Redesigning a minibinder against a DUF11 domain

The starting design was a 65-residue minibinder modelled against a DUF11 domain-containing protein from Alphaproteobacteria.

Target sequence: MRTSLALLALVAPAAALAQTPGAVQLVSSIKVEHVRKGPDGKPQRVVEEAKKVVPGDGLIFSFAYRNAGAKPATGFVITDPLPANVAFAGGETPGALYSVDRGKSWGPLASLRVPTANGGSRAATSADVNGIRWAFPAIPPGGSGQVSFRGLVK

Starting binder: MRERPTLEELFERFVRPLPGHLVYVEVDGEPYVAFLVPGSPARFYPLAEYPPEEIERLGEEWRER

Folding the sequences together gives this model.
Amino acid sequence: MRTSLALLALVAPAAALAQTPGAVQLVSSIKVEHVRKGPDGKPQRVVEEAKKVVPGDGLIFSFAYRNAGAKPATGFVITDPLPANVAFAGGETPGALYSVDRGKSWGPLASLRVPTANGGSRAATSADVNGIRWAFPAIPPGGSGQVSFRGLVK
Amino acid sequence: MRERPTLEELFERFVRPLPGHLVYVEVDGEPYVAFLVPGSPARFYPLAEYPPEEIERLGEEWRER
Repeated sequence: MRTSLALLALVAPAAALAQTPGAVQLVSSIKVEHVRKGPDGKPQRVVEEAKKVVPGDGLIFSFAYRNAGAKPATGFVITDPLPANVAFAGGETPGALYSVDRGKSWGPLASLRVPTANGGSRAATSADVNGIRWAFPAIPPGGSGQVSFRGLVK
Repeated sequence: MRERPTLEELFERFVRPLPGHLVYVEVDGEPYVAFLVPGSPARFYPLAEYPPEEIERLGEEWRER
């Protein structure tokens, strides 16, 4: 009657190892932005929780962080690979670094280059962005903030 | 000695249409994958402990919730 222990070992190990790194907490929000008629008949921007998205929808990706610990949180980095069906649409919190090569290299957008078919390269534009990153050298105890950017559903 | 999944592997294996989302997080040089459900605390998995195929499996299990 003790064979149940083997089943628990198979189900539990990976889930039991999920952890919160240090005392830093992270909560995301993904909202849809679109234009609807307001009560007065004129256009209004509406921002609401994303439940289902279709091509052409504008998205707002937000990440709220907080250091719930008693010590500074150092070397905190958030790297967001854009979903394959989402184009980068700007509006990002200042201080972002970008990737145009799916995370192989990172830097200010103006410093990035995209390979061309002929073995050369061209300057990257915002249309080439497929990853965005923020780095926080130190977050004081109890410190919090939010970073965000916009996307467009392809 | 396990190799960390590259961000390209994360883009190819774990990124799904919304609402499921995945971010890469570092704290004091230690890298994690975080699976995000909007409005919920992130679940962090250290990359040193999980090869890419295990991260993929966890991502699929998480999304089925």

All structures and outcomes were computed rather than measured, with changes in binding judged from each variant's predicted interface.

The binder's first strand ran alongside a target strand, with Tyr24, Glu26 and the adjoining Asp28 making backbone hydrogen bonds to target Thr79, Val77 and Thr74. Binder Gly39 and Ala42 bonded likewise to target Ser28 and Leu26. Between these seams, binder Val23 and Val25 covered target Phe63 and Phe76, while the first helix rested against the target loop around Arg102.

Trial 1 combined V25P and D28E. Val25 had touched target Phe76, and Asp28 had bonded to target Thr74. The predicted grip loosened. No reliable pose emerged, but proline lacks an amide hydrogen and may have distorted the pairing strand.

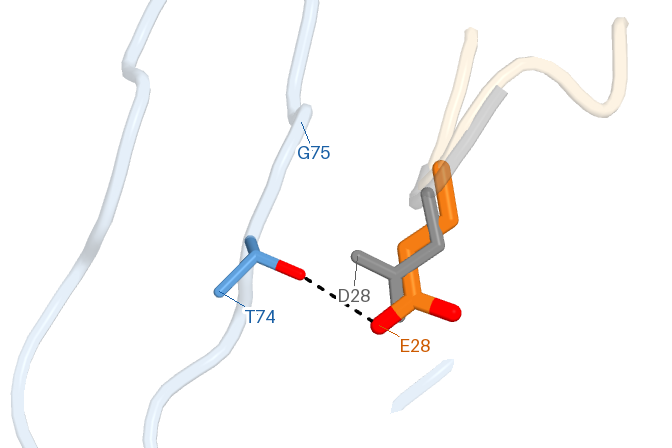
D28E is shown near target Thr74 and Gly75, with the old side chain gray, the new one orange and target residues blue. The close-ups each come from a single predicted structure, whose polar contacts are dashed; the text counts only contacts that most of the models share.

Trial 2 introduced F11P and F44G. Phe11 had rested on target Pro81, Arg102 and Gly131, and Phe44 on target Thr20 and Leu26. Relative to the start, the pair seemed to disfavor the modelled complex. The binder's placement became uncertain, perhaps because two aromatic contacts were removed and proline strained the helix.

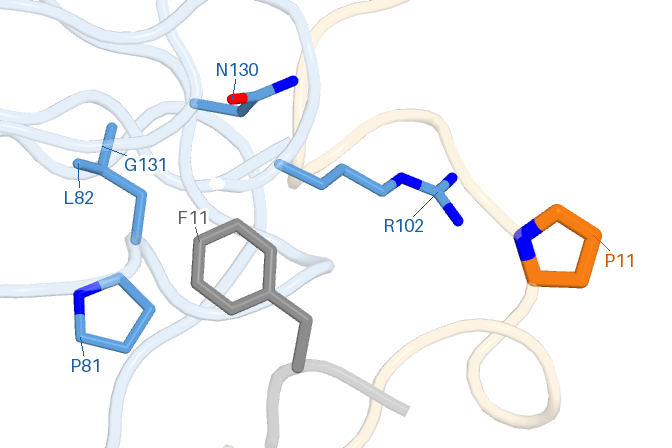
F11P is overlaid on the earlier pose near target Pro81, Arg102 and Gly131.

Trial 3 made E8Y and Y24I. Glu8 had formed a salt bridge with target Lys104, and Tyr24 had lain against target Thr79. Computed affinity stayed about the same, and the start remained the current lead. In a shifted pose, Ile24 kept the backbone bond, and Tyr8 reached target Pro81, Arg102, Gly103, Trp106 and Gly131. Binder Phe11 lost the first two of these, suggesting that one ring had merely displaced another.

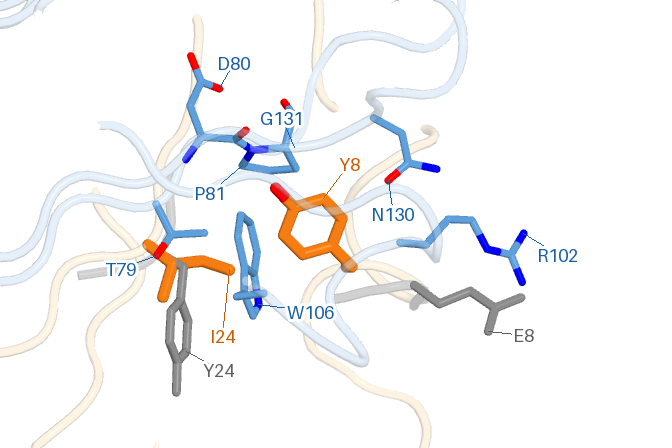
E8Y and Y24I appear with target Thr79, Pro81, Arg102 and Trp106.

Trial 4 brought E3R, F11W, H21Y and S40R. Phe11 had covered target Pro81, and His21 had met target Ile30, Phe63, Asp80 and Pro83, while Glu3 and Ser40 had little or no contact. The predicted result was improved binding, and the variant became the current lead. Tyr21 retained target Ile30 and Phe63, and Trp11 added target Gly103, Trp106 and Asn130 to the old ring's contacts. The larger indole plausibly filled this site better, although its contribution was not isolated.

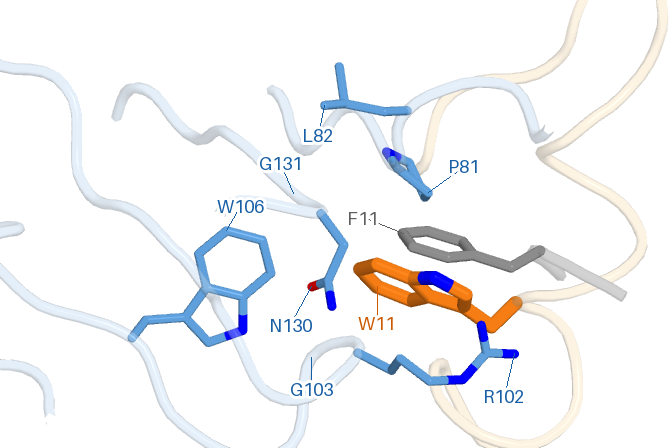
F11W is shown among target Pro81, Arg102, Trp106 and Asn130.

Trial 5 paired L22F with V27A. Leu22 had lacked a steady contact, and Val27 had grazed target Pro21 and Thr74 through Phe76. With both in place, the binder was expected to bind better, and it became the current lead. Phe22 brushed target Asp80 and Pro81, Ala27 kept the same faint contacts, and some packing elsewhere disappeared, so the contacts did not explain the gain.

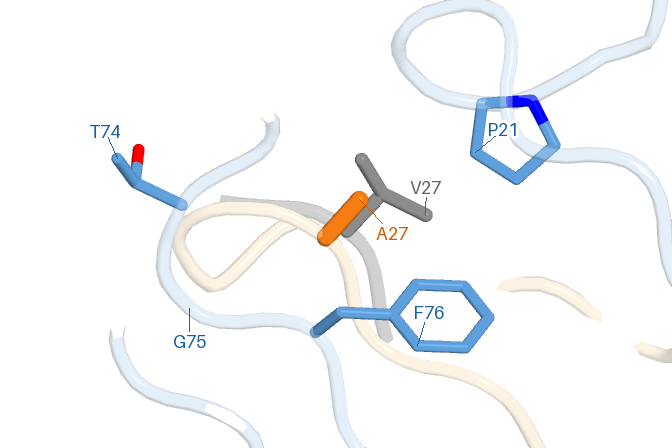
V27A appears near target Pro21, Thr74 and Phe76.

Trial 6 tested E26S, G39L, R43H and Y50F. Glu26 and Gly39 had made backbone bonds to target Val77 and Ser28, while the other two had no steady partner. The modelled grip loosened sharply, leaving no dependable pose. Serine offers little surface for packing, and leucine may have resisted a loop shape that glycine allowed.

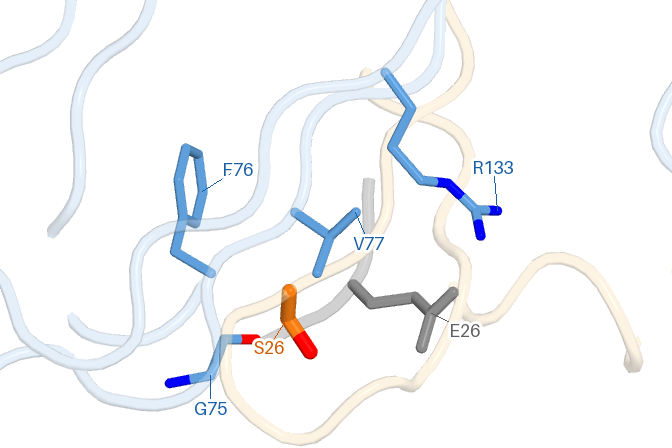
E26S is overlaid on the earlier pose near target Val77 and Arg133.

Trial 7 combined V15L, E26M and Y50D. Val15 had touched target Pro83 and Glu26 target Val77, with Tyr50 outside the interface. Against the current lead, the set was predicted to disfavor the complex strongly. Met26 preserved the strand contacts and Leu15 moved to target Pro81, but binder Leu7 lost target Trp106, and binder Asp28 lost its backbone bond to target Gly75. The bulkier leucine may have nudged the binder out of alignment.

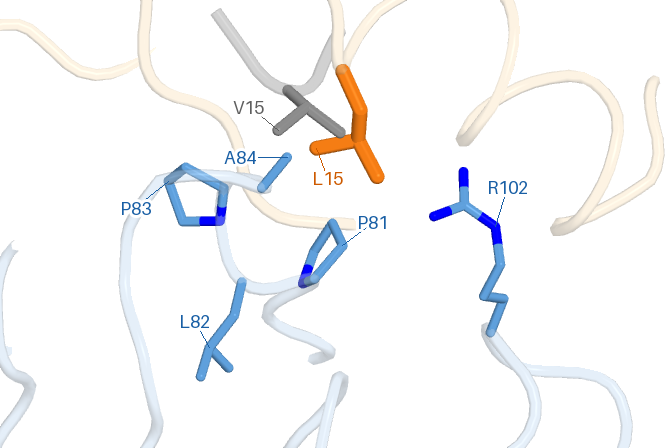
V15L is shown beside target Pro81, Pro83 and Ala84.

Trial 8 made L18F, Y21I, V23Q and Y32V. Leu18 had touched target Val53 and Pro83, Tyr21 target Asp80 and Pro83, Val23 target Phe63, Ile78 and Asp80, and Tyr32 target Pro21. Computed affinity fell steeply, and the binder could not be placed reliably. A polar glutamine facing a largely hydrophobic patch was one likely cause.

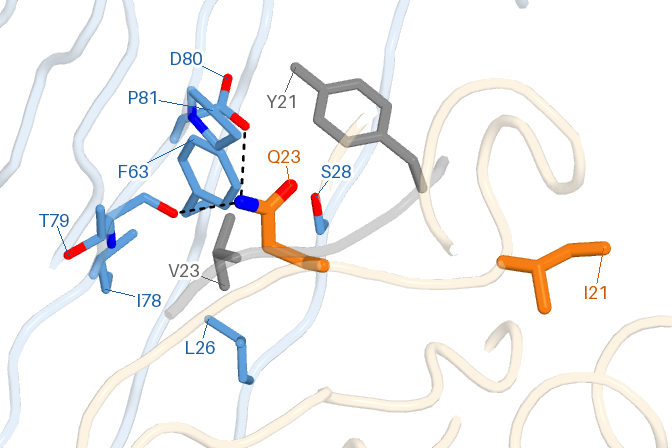
V23Q and Y21I appear with target Phe63, Ile78 and Asp80.

Trial 9 joined E8Y to R40Y. Glu8 had paired with target Lys104, and Arg40 had skimmed target Leu26 through Ser28. The predicted result was a large loss of binding. Tyr40 stayed peripheral, Tyr8 traded the salt bridge for contact with target Arg102, and binder Trp11 lost target Trp106 and Gly131. Tyr8 had been tolerated beside Phe11, so it may have crowded the larger tryptophan.

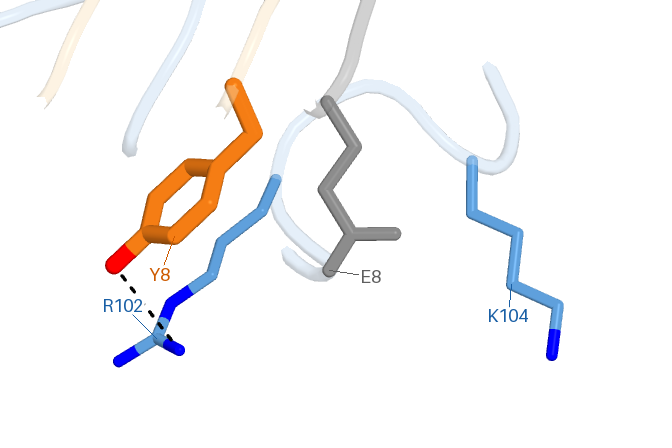
E8Y is shown near target Arg102 and Lys104.

Trial 10 introduced V15A, F22Y and L36F. Val15 had met target Pro83, Phe22 had brushed target Asp80 and Pro81, and Leu36 had covered target Ser28 and Phe63. With these replacements, the binder was expected to bind worse. Ala15 only grazed target Ala84, while Tyr22 and Phe36 kept their predecessors' partners. Binder Pro38 lost target Ile30 and binder Gly39 its backbone bond, suggesting that Phe36 had lifted the loop.

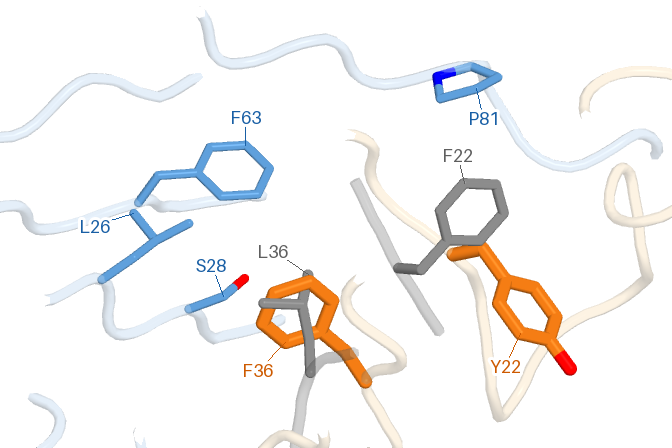
L36F and F22Y appear with target Ser28, Phe63 and Pro81.

Trial 11 tested D28R and L36I. Asp28 had bonded to target Thr74 and Gly75, and Leu36 had rested on target Ser28 and Phe63. The predicted grip weakened. Despite new packing elsewhere, Arg28 kept only the backbone bonds and Ile36 lost target Phe63. Both the short aspartate and leucine's particular shape may have fitted better.

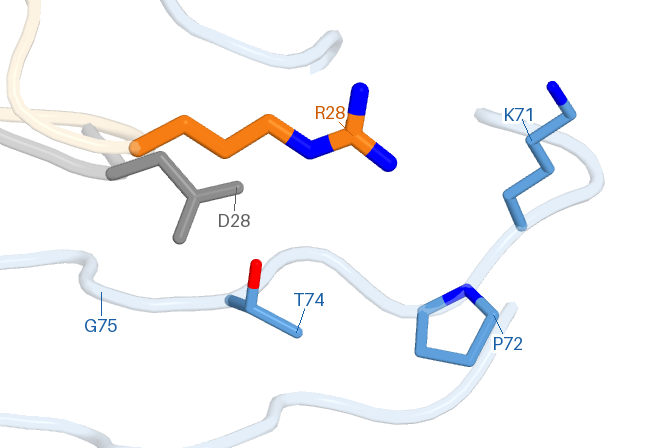
D28R is shown beside target Lys71, Thr74 and Gly75.

Trial 12 brought P19K, E26K, Y32W and A42V. The old residues had, respectively, grazed target Ile30 and contacted target Val77, Pro21 and Leu26. Compared with the current lead, the variant was predicted to form the complex far less readily. With no trustworthy pose the cause stayed open, though binder Lys26 might have repelled nearby target Arg133.

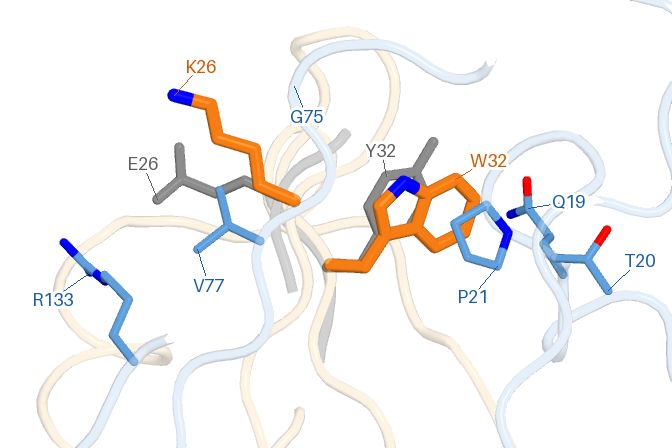
E26K and Y32W appear with target Pro21, Val77 and Arg133.

Trial 13 made V15P, Y21H and F22L. Val15 and Tyr21 had shared target Pro83, Tyr21 had hydrogen-bonded to target Asp80, and Phe22 had brushed target Asp80 and Pro81. Computed affinity dropped. Leu22 kept its light touch, but neither Pro15 nor His21 held a steady contact, which probably weakened the hold around target Pro83.

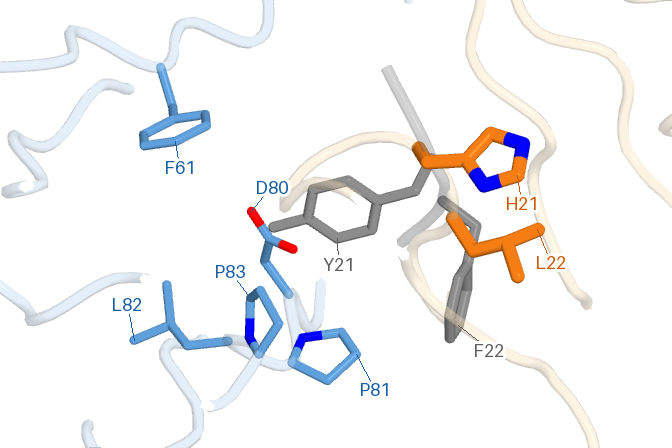
Y21H and F22L are shown near target Asp80, Pro81 and Pro83.

Trial 14 combined V15E, F22A, Y24K and P46V. Val15 had touched target Pro83, Phe22 had skimmed target Pro81, and Tyr24 had paired with target Thr79, while Pro46 had no steady partner. A large loss of binding was predicted, with no settled pose. Exchanging packing side chains for charged or smaller ones plausibly undermined the strand and its neighboring loop.

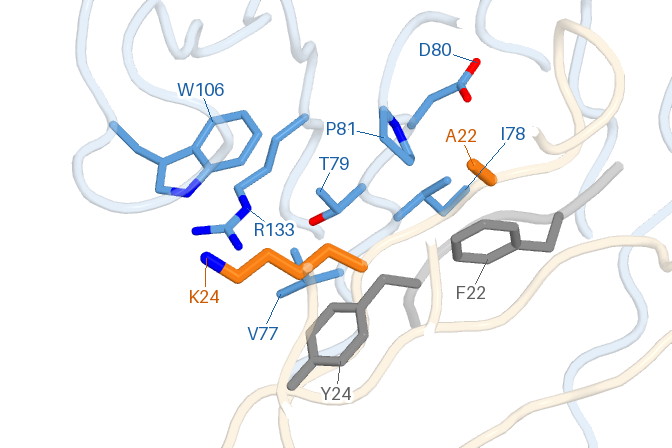
Y24K and F22A are overlaid on the earlier pose near target Thr79 and Pro81.

Trial 15 introduced I55L, R63W and E64R in the second helix, at positions without steady target contacts. So altered, the binder was expected to bind better, and it became the current lead. The new residues also stayed off the target. Binder Tyr21 regained target Ile30, while binder Glu12 lost its salt bridge to target Arg102 and binder Val15 left target Pro83. Any benefit was presumably indirect.

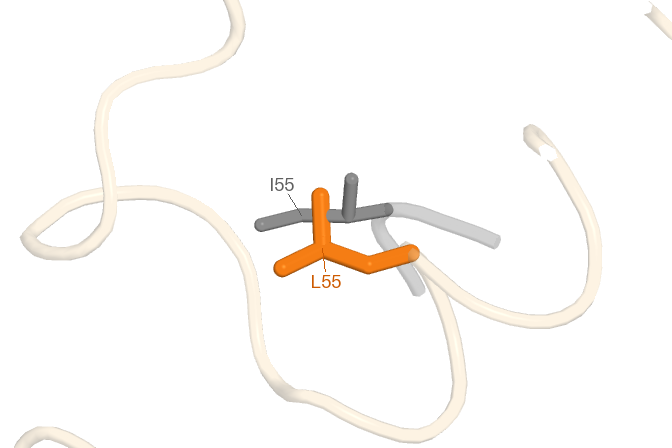
I55L is shown with no target residue close enough to draw.

Trial 16 paired W11P with P17A. Trp11 had filled the site around target Pro81 and Trp106, and Pro17 had touched target Ala84 and Asn85. The modelled grip slackened. Pro11 made no steady contact, Ala17 only grazed target Pro83, and binder Arg16 lost its backbone bond to target Ala84. New packing by binder Pro19 apparently could not compensate.

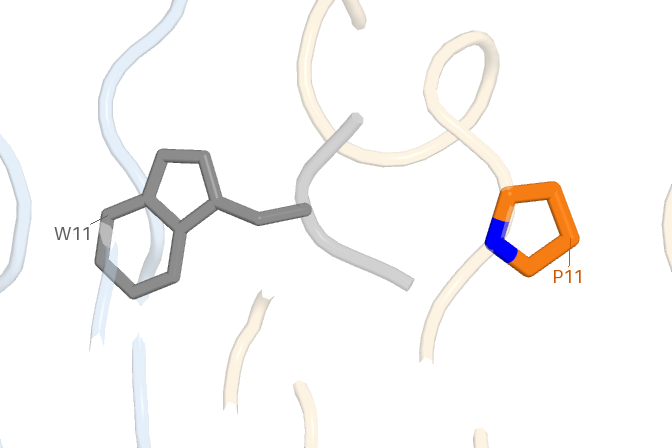
W11P is shown with the old binder laid onto the new pose and no target residue nearby.

Trial 17 tested E8D and V25D. Glu8 had paired with target Lys104, and Val25 had covered target Pro21 and Phe76. Relative to the current lead, the pair strongly disfavored the computed complex, and no reliable pose remained. Burying a carboxylate against two nonpolar rings was probably costly, and the shorter Asp8 may also have missed its salt bridge.

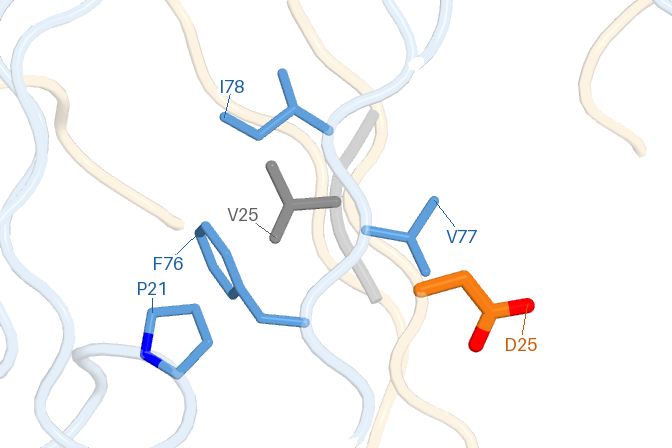
V25D is overlaid on the earlier pose near target Pro21 and Phe76.

Trial 18 made V33I in the second strand and P52L in the second helix, where neither old residue had steadily touched the target. Predicted affinity rose, and both replacements were kept. Neither new residue engaged the target, so the contacts left the gain unexplained, though better packing within the binder was possible.

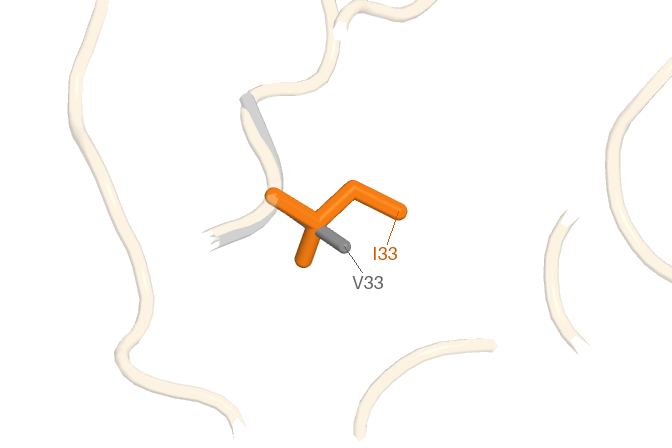
V33I appears with no target residue within drawing range.

This last variant was the best overall, with a confidently modelled interface and far better predicted binding than the start. It carried E3R, F11W, H21Y, L22F, V27A, V33I, S40R, P52L, I55L, R63W and E64R.

Final binder: MRRRPTLEELWERFVRPLPGYFVYVEADGEPYIAFLVPGRPARFYPLAEYPLEELERLGEEWWRR

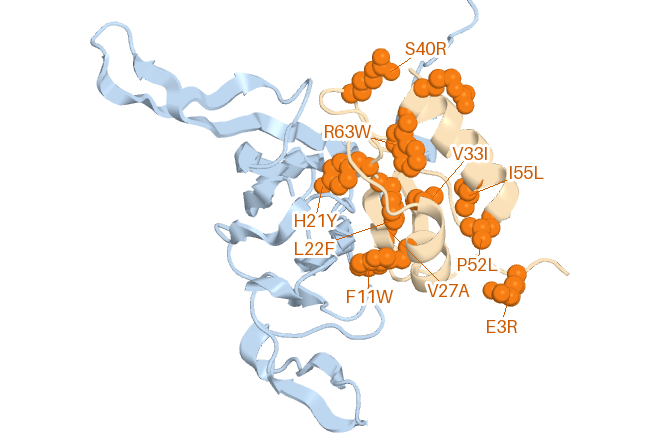
The final complex shows the target in pale blue, the binder in pale orange and the changed side chains as orange spheres.

Because replacements always came in groups, single-position preferences remained inferences. The predictions favored backbone bonds from binder positions 24, 26 and 28 along one seam, 39 and 42 along the other, and 16 to target Ala84. They favored a broad tryptophan at 11 against target Pro81 and Trp106, and a tyrosine at 21 that both packed on target Phe63 and bonded to target Asp80. Compact nonpolar valines suited binder positions 15, 23 and 25, leucine suited 36, and Glu26 and Asp28 were best retained. The predictions disfavored variants with proline at binder position 11 or 25, a second large ring at 8 beside Trp11, or polar side chains facing target Phe63 and Phe76.